# Remodelling a nanobody against the acetyltransferase ArsN2

A leucine just behind the first methionine of the target chain marked this site, with side chains from two nanobody loops and the framework gathered around it. The target was ArsN2, an arsenic resistance N-acetyltransferase from an unclassified Caballeronia. All structures and binding effects below, however believable, were computed rather than measured.

Target sequence: MLICGAQSADLAQIKALLNENDLPTTDITAQHLGRFLVVRNPQDTIIACVGLERFSDGALLRSLVVAESDRHAGLGRTLLSEAEHAASIDGCTQIWLLTTTAPDFFQRRGYQPIDRSSVPDDVRKSREFSLLCPASATCLHKRLTVICLSERGSP

Starting nanobody, numbered sequentially along the chain: QVQLVESGGGSVQAGGSLRLSCAASGQTFNIKVLGWFRQAPGKEREGVAALYLLNHKTYYADSVKGRFTVSLDNAKNTVYLQMNSLKPEDTALYYCAARESPSSIGIDPEDFDYWGQGTQVTVSA

Folding the sequences together gives this model.
């Protein structure tokens, strides 16, 4: 299975998968899908996704989900790693996220709890941060290693 | 490890069309780019087209722009090269290739990690 960027036609399947897993969907539009990654099974069903929202200092990771029937072989870990990689290529130096149910999963992958007040203002005012996730959700943060781009980025 | 298997090659008259397929299998989650290359007899392997999986960005060699289209069927792990308005100069062994590294842009063969066996395309005048 390949991990690919989402396309606008994927919107309904992504929302269905998120709804089935009690994750917010009301702010997701076709324009948001430019920073979503998806995995499909051979039946052309989206079985996993993850999204990023880009801000000046980094990215907010959101909507990480794997269909219950396909939760095996580390697909969630692989998607998280791929989202971090995509963020690094896009020039992000850090990732924030909110989680109610999976803080141990992210902490094992280098995320650390932080106070929401230490998160940049533009990130804190996003719909995910300010409206969609409960105030009780744990805020986690990871500093990314800068990925060396091709020789195009050489001095 | 990743395995790439091309199909769809053959002989066609100039002006005709062919569609090449490349099925990817194995440890495919780390693939970032799927590309098409070609090598004519006595010439070096050259990049033809590439598809960046994370953002669907495409790259085409100037010699094929407007005639060739790369696309992906993600459900089948298969990348296609639609070749229209074929010319005798397009005659070559066509290779599918995959790259795990995001560190380069474009379609330099040295940057690709996995290669198929190739499929022959022959375009007669």
């Amino acid at each position: 299975m390949l991990i690919c960027g989402a396309q606008s036609a994927d919107l309904a399947q992504i929302k269905a998968l998120l709804n089935e897993n009690d994750l917010p969907t009301t702010d997701i539009t076709a324009q948001h899908l430019g920073r979503f990654l998806v995995v499909r099974n051979p039946q052309d069903t989206i079985i996993a996704c993850v999204g990023l929202e880009r801000f000046s200092d980094g990215a907010l990771l959101r909507s990480l989900v794997v269909a219950e029937s396909d939760r095996h072989a580390g697909l969630g870990r692989t998607l998280l790693s791929e989202a971090e990689h995509a963020a690094s290529i896009d020039g992000c130096t850090q990732i924030w996220l909110l989680t109610t149910t999976a803080p141990d999963f992210f902490q094992r992958r280098g995320y650390q709890p932080i106070d929401r007040s230490s998160v940049p203002d533009d990130v804190r005012k996003s719909r995910e941060f300010s409206l969609l996730c409960p105030a009780s959700a744990t805020c986690l943060h990871k500093r990314l290693t800068v990925i060396c781009l091709s020789e195009r980025g050489s001095p | 490890q990743v395995q790439l298997v091309e199909s769809g090659g053959g002989s066609v008259q100039a002006g005709g069309s062919l569609r090449l397929s490349c099925a990817a299998s194995g440890q495919t989650f780390n693939i970032k780019v799927l590309g098409w290359f070609r090598q004519a007899p006595g010439k070096e392997r050259e990049g033809v087209a590439a598809l960046y999986l994370l953002n669907h960005k495409t790259y085409y060699a100037d010699s094929v722009k407007g005639r060739f289209t790369v696309s992906l069927d993600n459900a089948k792990n298969t990348v296609y090269l639609q070749m229209n308005s074929l010319k005798p100069e397009d005659t070559a062994l066509y290779y599918c290739a995959a790259r795990e590294s995001p560190s380069s842009i474009g379609i330099d063969p040295e940057d690709f990690d996995y290669w198929g066996q190739g499929t022959q395309v022959t375009v007669s005048a």

At the outset, CDR1 and CDR2 lay against the target's N-terminal stretch and the helix bearing Leu75, Thr78, Glu82 and His85. CDR3 reached that helix through its Pro102.

## Round 1: F29L+I105V+D108N

In predicted binding, the F29L+I105V+D108N variant far outperformed the starting nanobody and became the working design. In CDR1, Leu29 sat against the same target residues as the phenylalanine: Met1, Ile3, Leu75 and Thr78. In CDR3, position 105 still only grazed the target's C-terminal tail, and 108 made no lasting contact. Leucine may have fitted that largely aliphatic patch more comfortably, but the contacts did not explain the gain or single out one replacement.

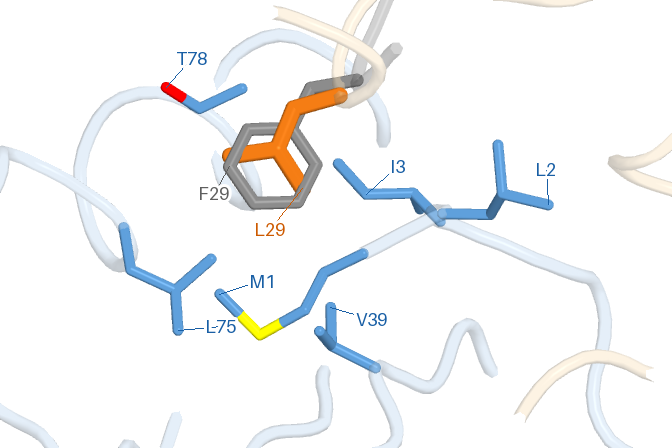
F29L, with the old side chain gray, the new one orange, and target residues including Met1, Ile3, Leu75 and Thr78 blue. These views use one predicted model apiece and draw its polar contacts as dashes; the text goes by what most predictions agree on, which may be fewer bonds.

## Round 2: K32N+L53F

By the model's reckoning, K32N+L53F was a much weaker binder than the working design. Lys32 of CDR1 had leaned on target Glu82 and His85 and formed a salt bridge to the glutamate; the shorter, neutral asparagine offered only a hydrogen bond. Phe53 kept the leucine's CDR2 contacts, but binder Ile31 and Leu72 came off target Leu2 as the surrounding packing shifted. Lost charge pairing or crowding by the ring could have been responsible.

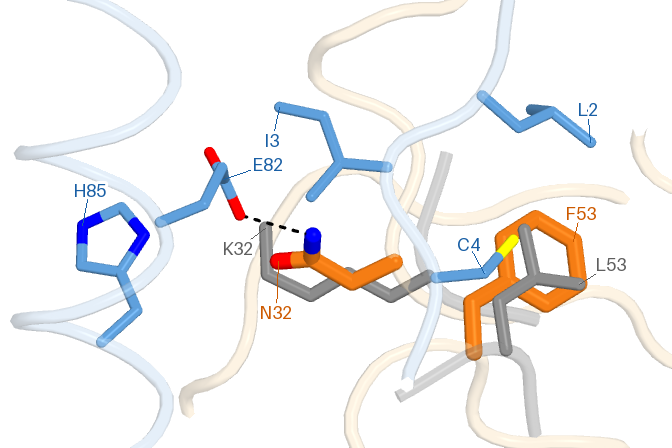
L53F and K32N beside target Leu2, Cys4, Glu82 and His85.

## Round 3: H56N+S103R+V105I

H56N+S103R+V105I was predicted to make the binder inferior to the working design. In CDR2, Asn56 preserved the histidine's packing and hydrogen bond at target Gly5 but no longer reached Gln7. Arg103 and Ile105 merely brushed the target's tail, perhaps too little to repay that loss.

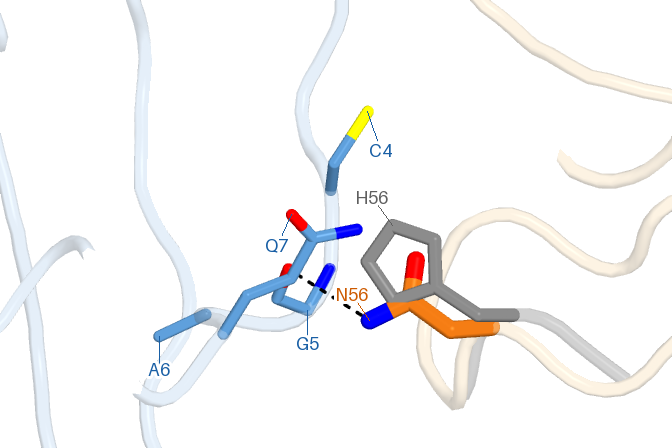
H56N beside the target stretch from Cys4 to Gln7.

## Round 4: L29F+K32L

With L29F+K32L, predicted affinity went sharply down, and the nanobody could not be placed reliably. Phenylalanine at 29 had been compatible with docking in the starting design, which cast suspicion on Leu32, unable to pair with target Glu82. The two effects were not separated, however.

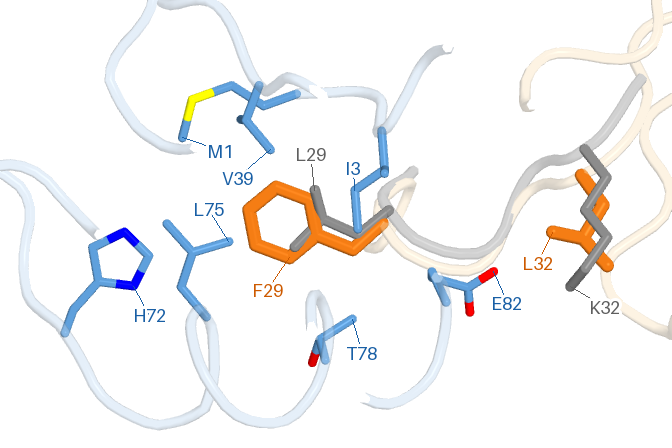
L29F and K32L with target Met1, Ile3, Leu75, Thr78 and Glu82.

## Round 5: I31V+L34N

Carrying I31V+L34N, the binder formed a far weaker modelled interaction than the working design, with no dependable binding geometry. In CDR1, Ile31 had rested on target Leu2, while Leu34 just skimmed it. Shortening one and making the other polar may have eroded the hydrophobic seat for that leucine or disturbed the loop's support.

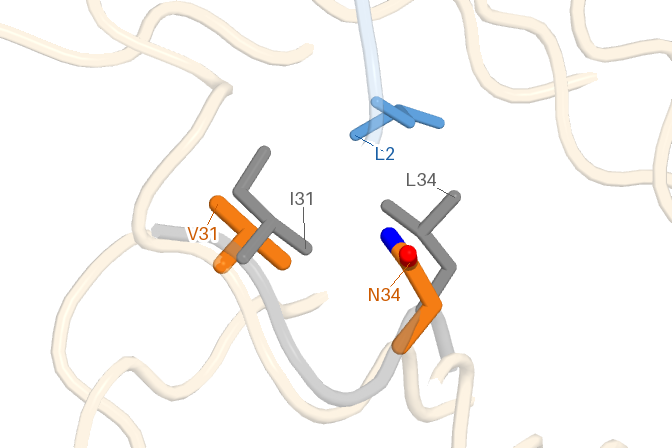
I31V and L34N around target Leu2.

## Round 6: H56N+S103L+S104R

When H56N+S103L+S104R went into the binder, predicted affinity fell. Asn56 retained the hydrogen bond to the target's Gly5 backbone but none of the histidine's packing, and binder Lys32 slipped off target His85. The new CDR3 side chains made only glancing contact with the tail. Asparagine had now featured in two setbacks, though never alone.

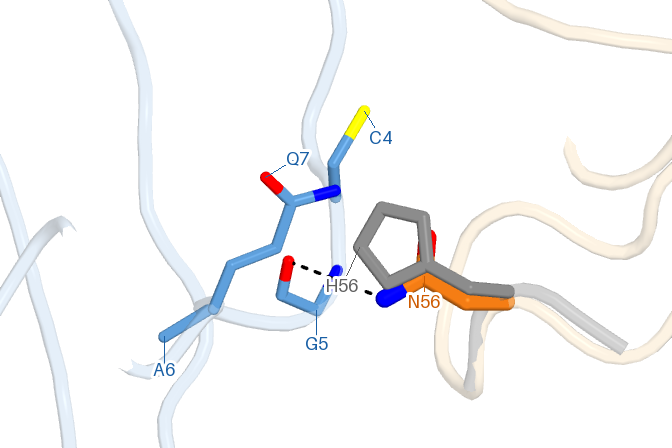
H56N with target Cys4, Gly5, Ala6 and Gln7.

## Round 7: L53D

The L53D variant's computed binding fell far short of the working design's, and its placement was uncertain. Leu53 had covered target Leu2 and Cys4 while its backbone hydrogen-bonded to that of Gly5. This lone replacement showed that the side chain mattered, probably because burying a carboxylate against nonpolar groups strips away its water without supplying a partner.

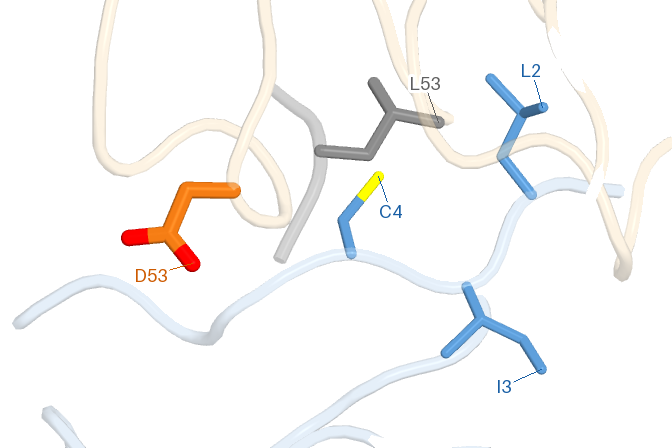
L53D, laid onto the earlier design's pose, beside target Leu2, Ile3 and Cys4.

## Round 8: L53G+L54M

The model judged L53G+L54M a much weaker binder and found no convincing arrangement for it. Glycine removed the side chain covering target Leu2 and Cys4 and may have loosened the CDR2 backbone. Methionine replaced a leucine that lay against target Leu37, with an unknown share in the loss.

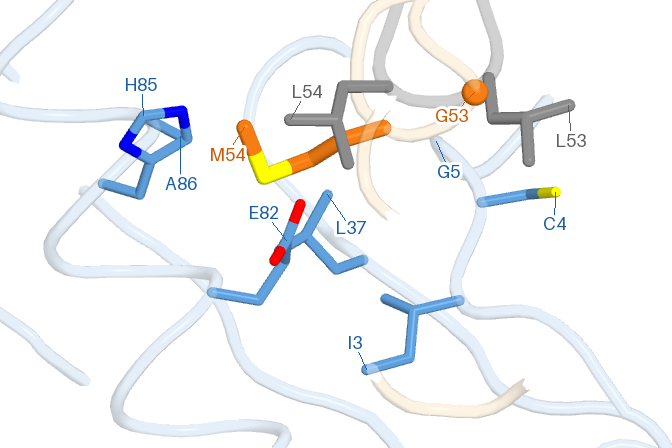
L54M and L53G among target Cys4, Gly5, Leu37 and Ala86.

## Round 9: I31V+L53W+G106T

I31V+L53W+G106T left the binder far inferior in predicted binding, without a trustworthy complex to inspect. Both Ile31 and Leu53 had touched target Leu2, so shrinking one while greatly enlarging the other plausibly spoiled the fit around it. Gly106 of CDR3 had held no stable contact.

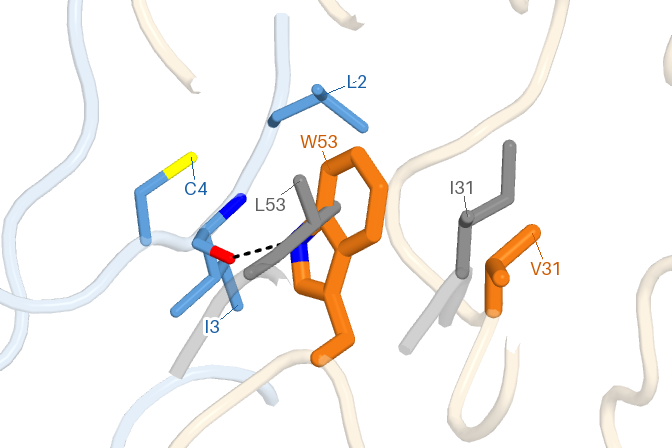
L53W and I31V near target Leu2, Ile3 and Cys4.

## Round 10: L53M+P102I

For L53M+P102I, computed affinity was steeply down, and the docking was unresolved. Methionine is hydrophobic but lacks the branched shape that had met target Leu2 and Cys4. Isoleucine removed the proline that had rested on target His85 and presumably stiffened CDR3. Either change might have accounted for the drop.

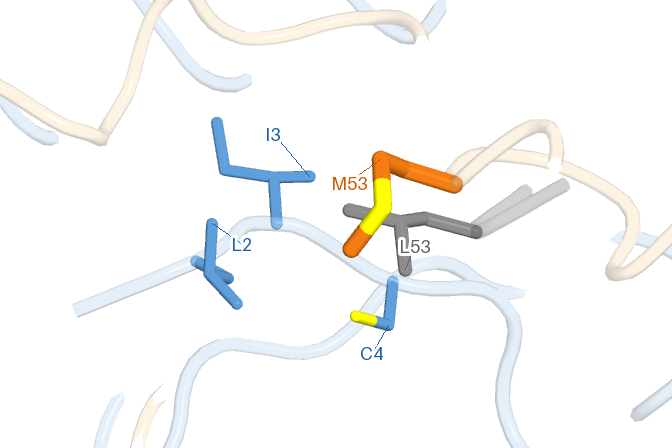
L53M next to target Leu2, Ile3 and Cys4.

## Round 11: H56M

With H56M, the modelled interaction roughly matched that of the working design, which was retained. Methionine gave up the hydrogen bond to target Gly5 and the contact with Gln7, but lay along Cys4 as well as Gly5. New nonpolar contact apparently balanced what was lost.

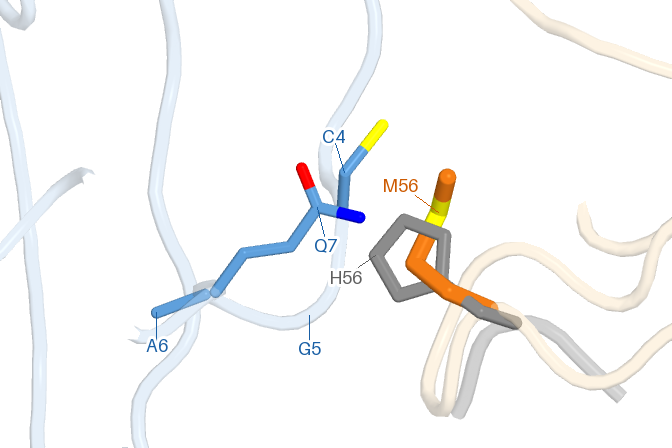
H56M alongside target Cys4, Gly5 and Gln7.

## Round 12: L29W+L53P+H56F

Putting in L29W+L53P+H56F lowered predicted affinity greatly and left no credible placement. Tryptophan may have overfilled the patch around target Ile3 and Leu75, and proline could have distorted the CDR2 backbone where it paired with target Gly5. In such company, Phe56 could not be judged.

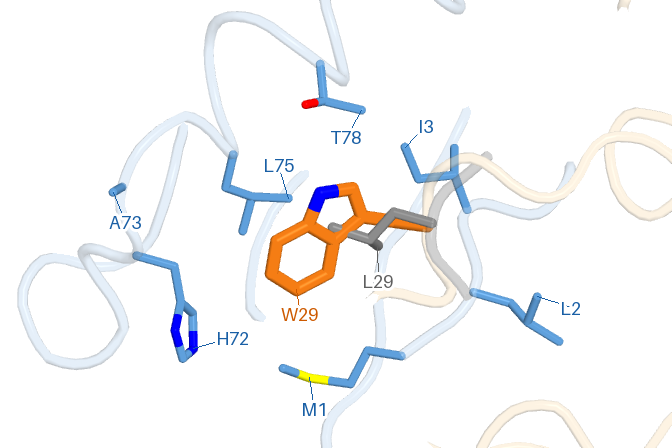
L29W among target Met1, Ile3, Leu75 and Thr78.

## Round 13: L54I+R99D+G106K

The L54I+R99D+G106K variant outperformed the working design in predicted binding and took its place. Where Leu54 had touched only target Leu37, Ile54 also reached Glu82 and Ala86, suggesting that its different branching suited the helix surface. In CDR3, position 99 stayed out of steady contact, Lys106 grazed target Arg152, and Pro102 lost its packing against target His85. Ile54 offered the most visible explanation but was not tested alone.

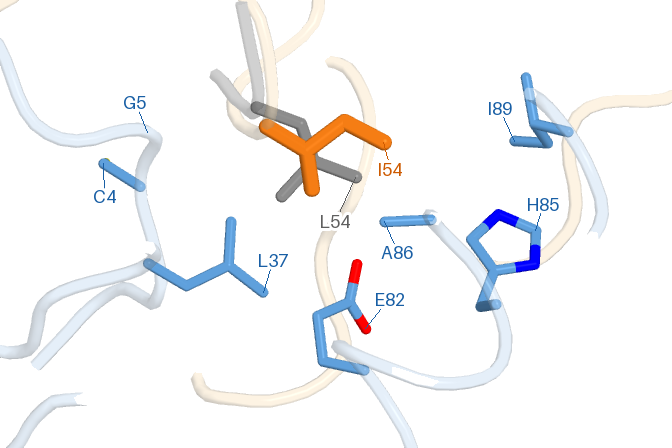
L54I with target Leu37, Glu82, His85 and Ala86.

## Round 14: T28Y+I54D+N108A

By the model's estimate, T28Y+I54D+N108A bound far more weakly than the new working design, in no well-defined orientation. Aspartate put a charge where Ile54 had met target Leu37, Ala86 and Glu82, probably incurring both desolvation and repulsion. The other replacements may have contributed: Thr28 had hydrogen-bonded to the target's Met1 backbone, although Asn108 had no regular partner.

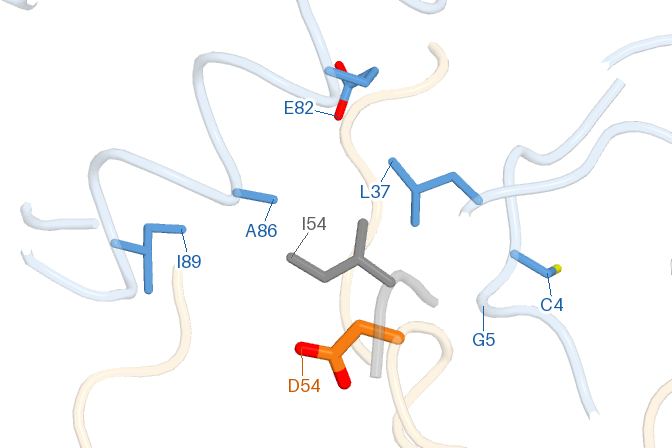
I54D near target Leu37, Glu82 and Ala86.

## Round 15: H56W

H56W made the binder superior in predicted binding and was carried forward. Tryptophan kept the hydrogen bond to the target's Gly5 backbone and the packing on Gly5 and Gln7, and added Cys4. The indole, a broad ring with an NH donor, seemed to combine what histidine and methionine had offered separately.

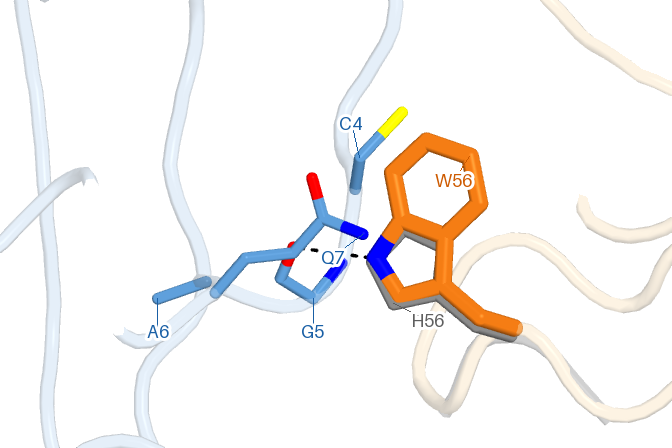
H56W against target Cys4, Gly5, Ala6 and Gln7.

## Round 16: V33G+K106G

With V33G+K106G, predicted affinity went up, giving a new working design. Position 33 of CDR1 had no persistent contact before or after, and the restored Gly106 only brushed target Arg152. Elsewhere, binder Ile54 and Pro102 gained backbone hydrogen bonds to target Gly5 and His85 respectively, and binder Tyr59 met target Glu151, while framework Asn74 left target Arg40. The glycines may have acted indirectly, letting the loops settle.

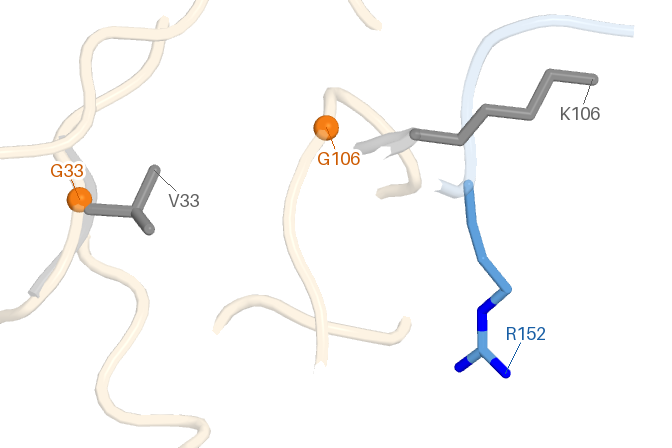
K106G and V33G with target Arg152.

## Round 17: N30S

Carrying N30S, the binder formed a predicted interaction about equal to that of the working design, so the replacement was not kept. Asn30 of CDR1 had scarcely reached target Thr78, and serine made no consistent contact, so there was apparently little to lose.

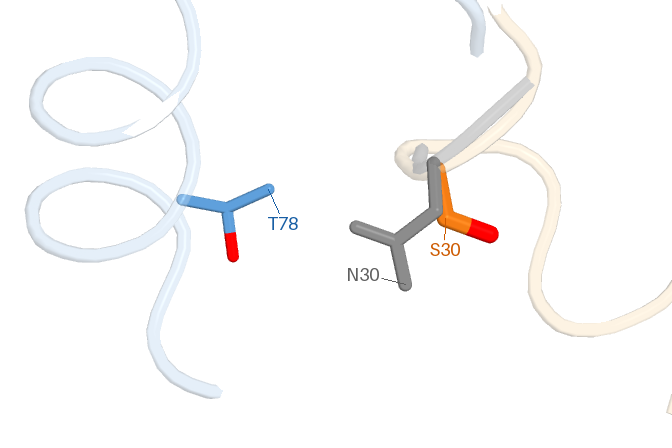
N30S near target Thr78.

## The resulting design

The best design came from round 16 and was predicted to bind far better than the start. It carried F29L+V33G+L54I+H56W+R99D+I105V+D108N.

Final sequence: QVQLVESGGGSVQAGGSLRLSCAASGQTLNIKGLGWFRQAPGKEREGVAALYLINWKTYYADSVKGRFTVSLDNAKNTVYLQMNSLKPEDTALYYCAADESPSSVGINPEDFDYWGQGTQVTVSA

In its confidently modelled interface, CDR3 ran along the target's tail. Binder Ser103, Val105, Ile107 and Asn108 made backbone hydrogen bonds with target Ser150 or Arg152, and binder Asp111 formed a salt bridge with Arg152. These contacts could not be traced to any one replacement.

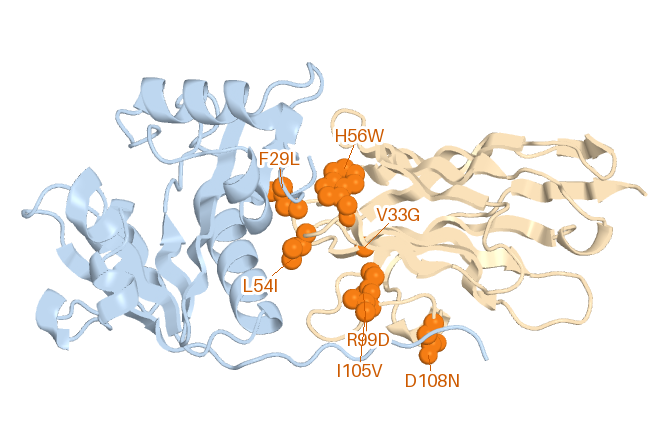
The final complex, with the target pale blue, the binder pale orange, and side chains differing from the start as orange spheres.

## What this target wants from a binder

The predictions favored aliphatic side chains around the target's N-terminus: binder Leu29 on the patch at Met1 and Ile3, and binder Ile31 and Leu53 around Leu2. On the helix side they favored binder Lys32 opposite target Glu82, with isoleucine at 54. Binder position 56 did best with a broad aromatic able to donate a hydrogen bond. Glycines at 33 and 106 were favored as a pair, and the best model bound the target's tail largely through the CDR3 backbone.

The clearest thing to avoid was aspartate at binder position 53, and every variant lacking Leu53 fared much worse. Aspartate at 54, loss of the charge at 32, valine at 31, large aromatics at 29 and asparagine at 56 also looked unfavorable in the predictions, although each was assessed only alongside other replacements.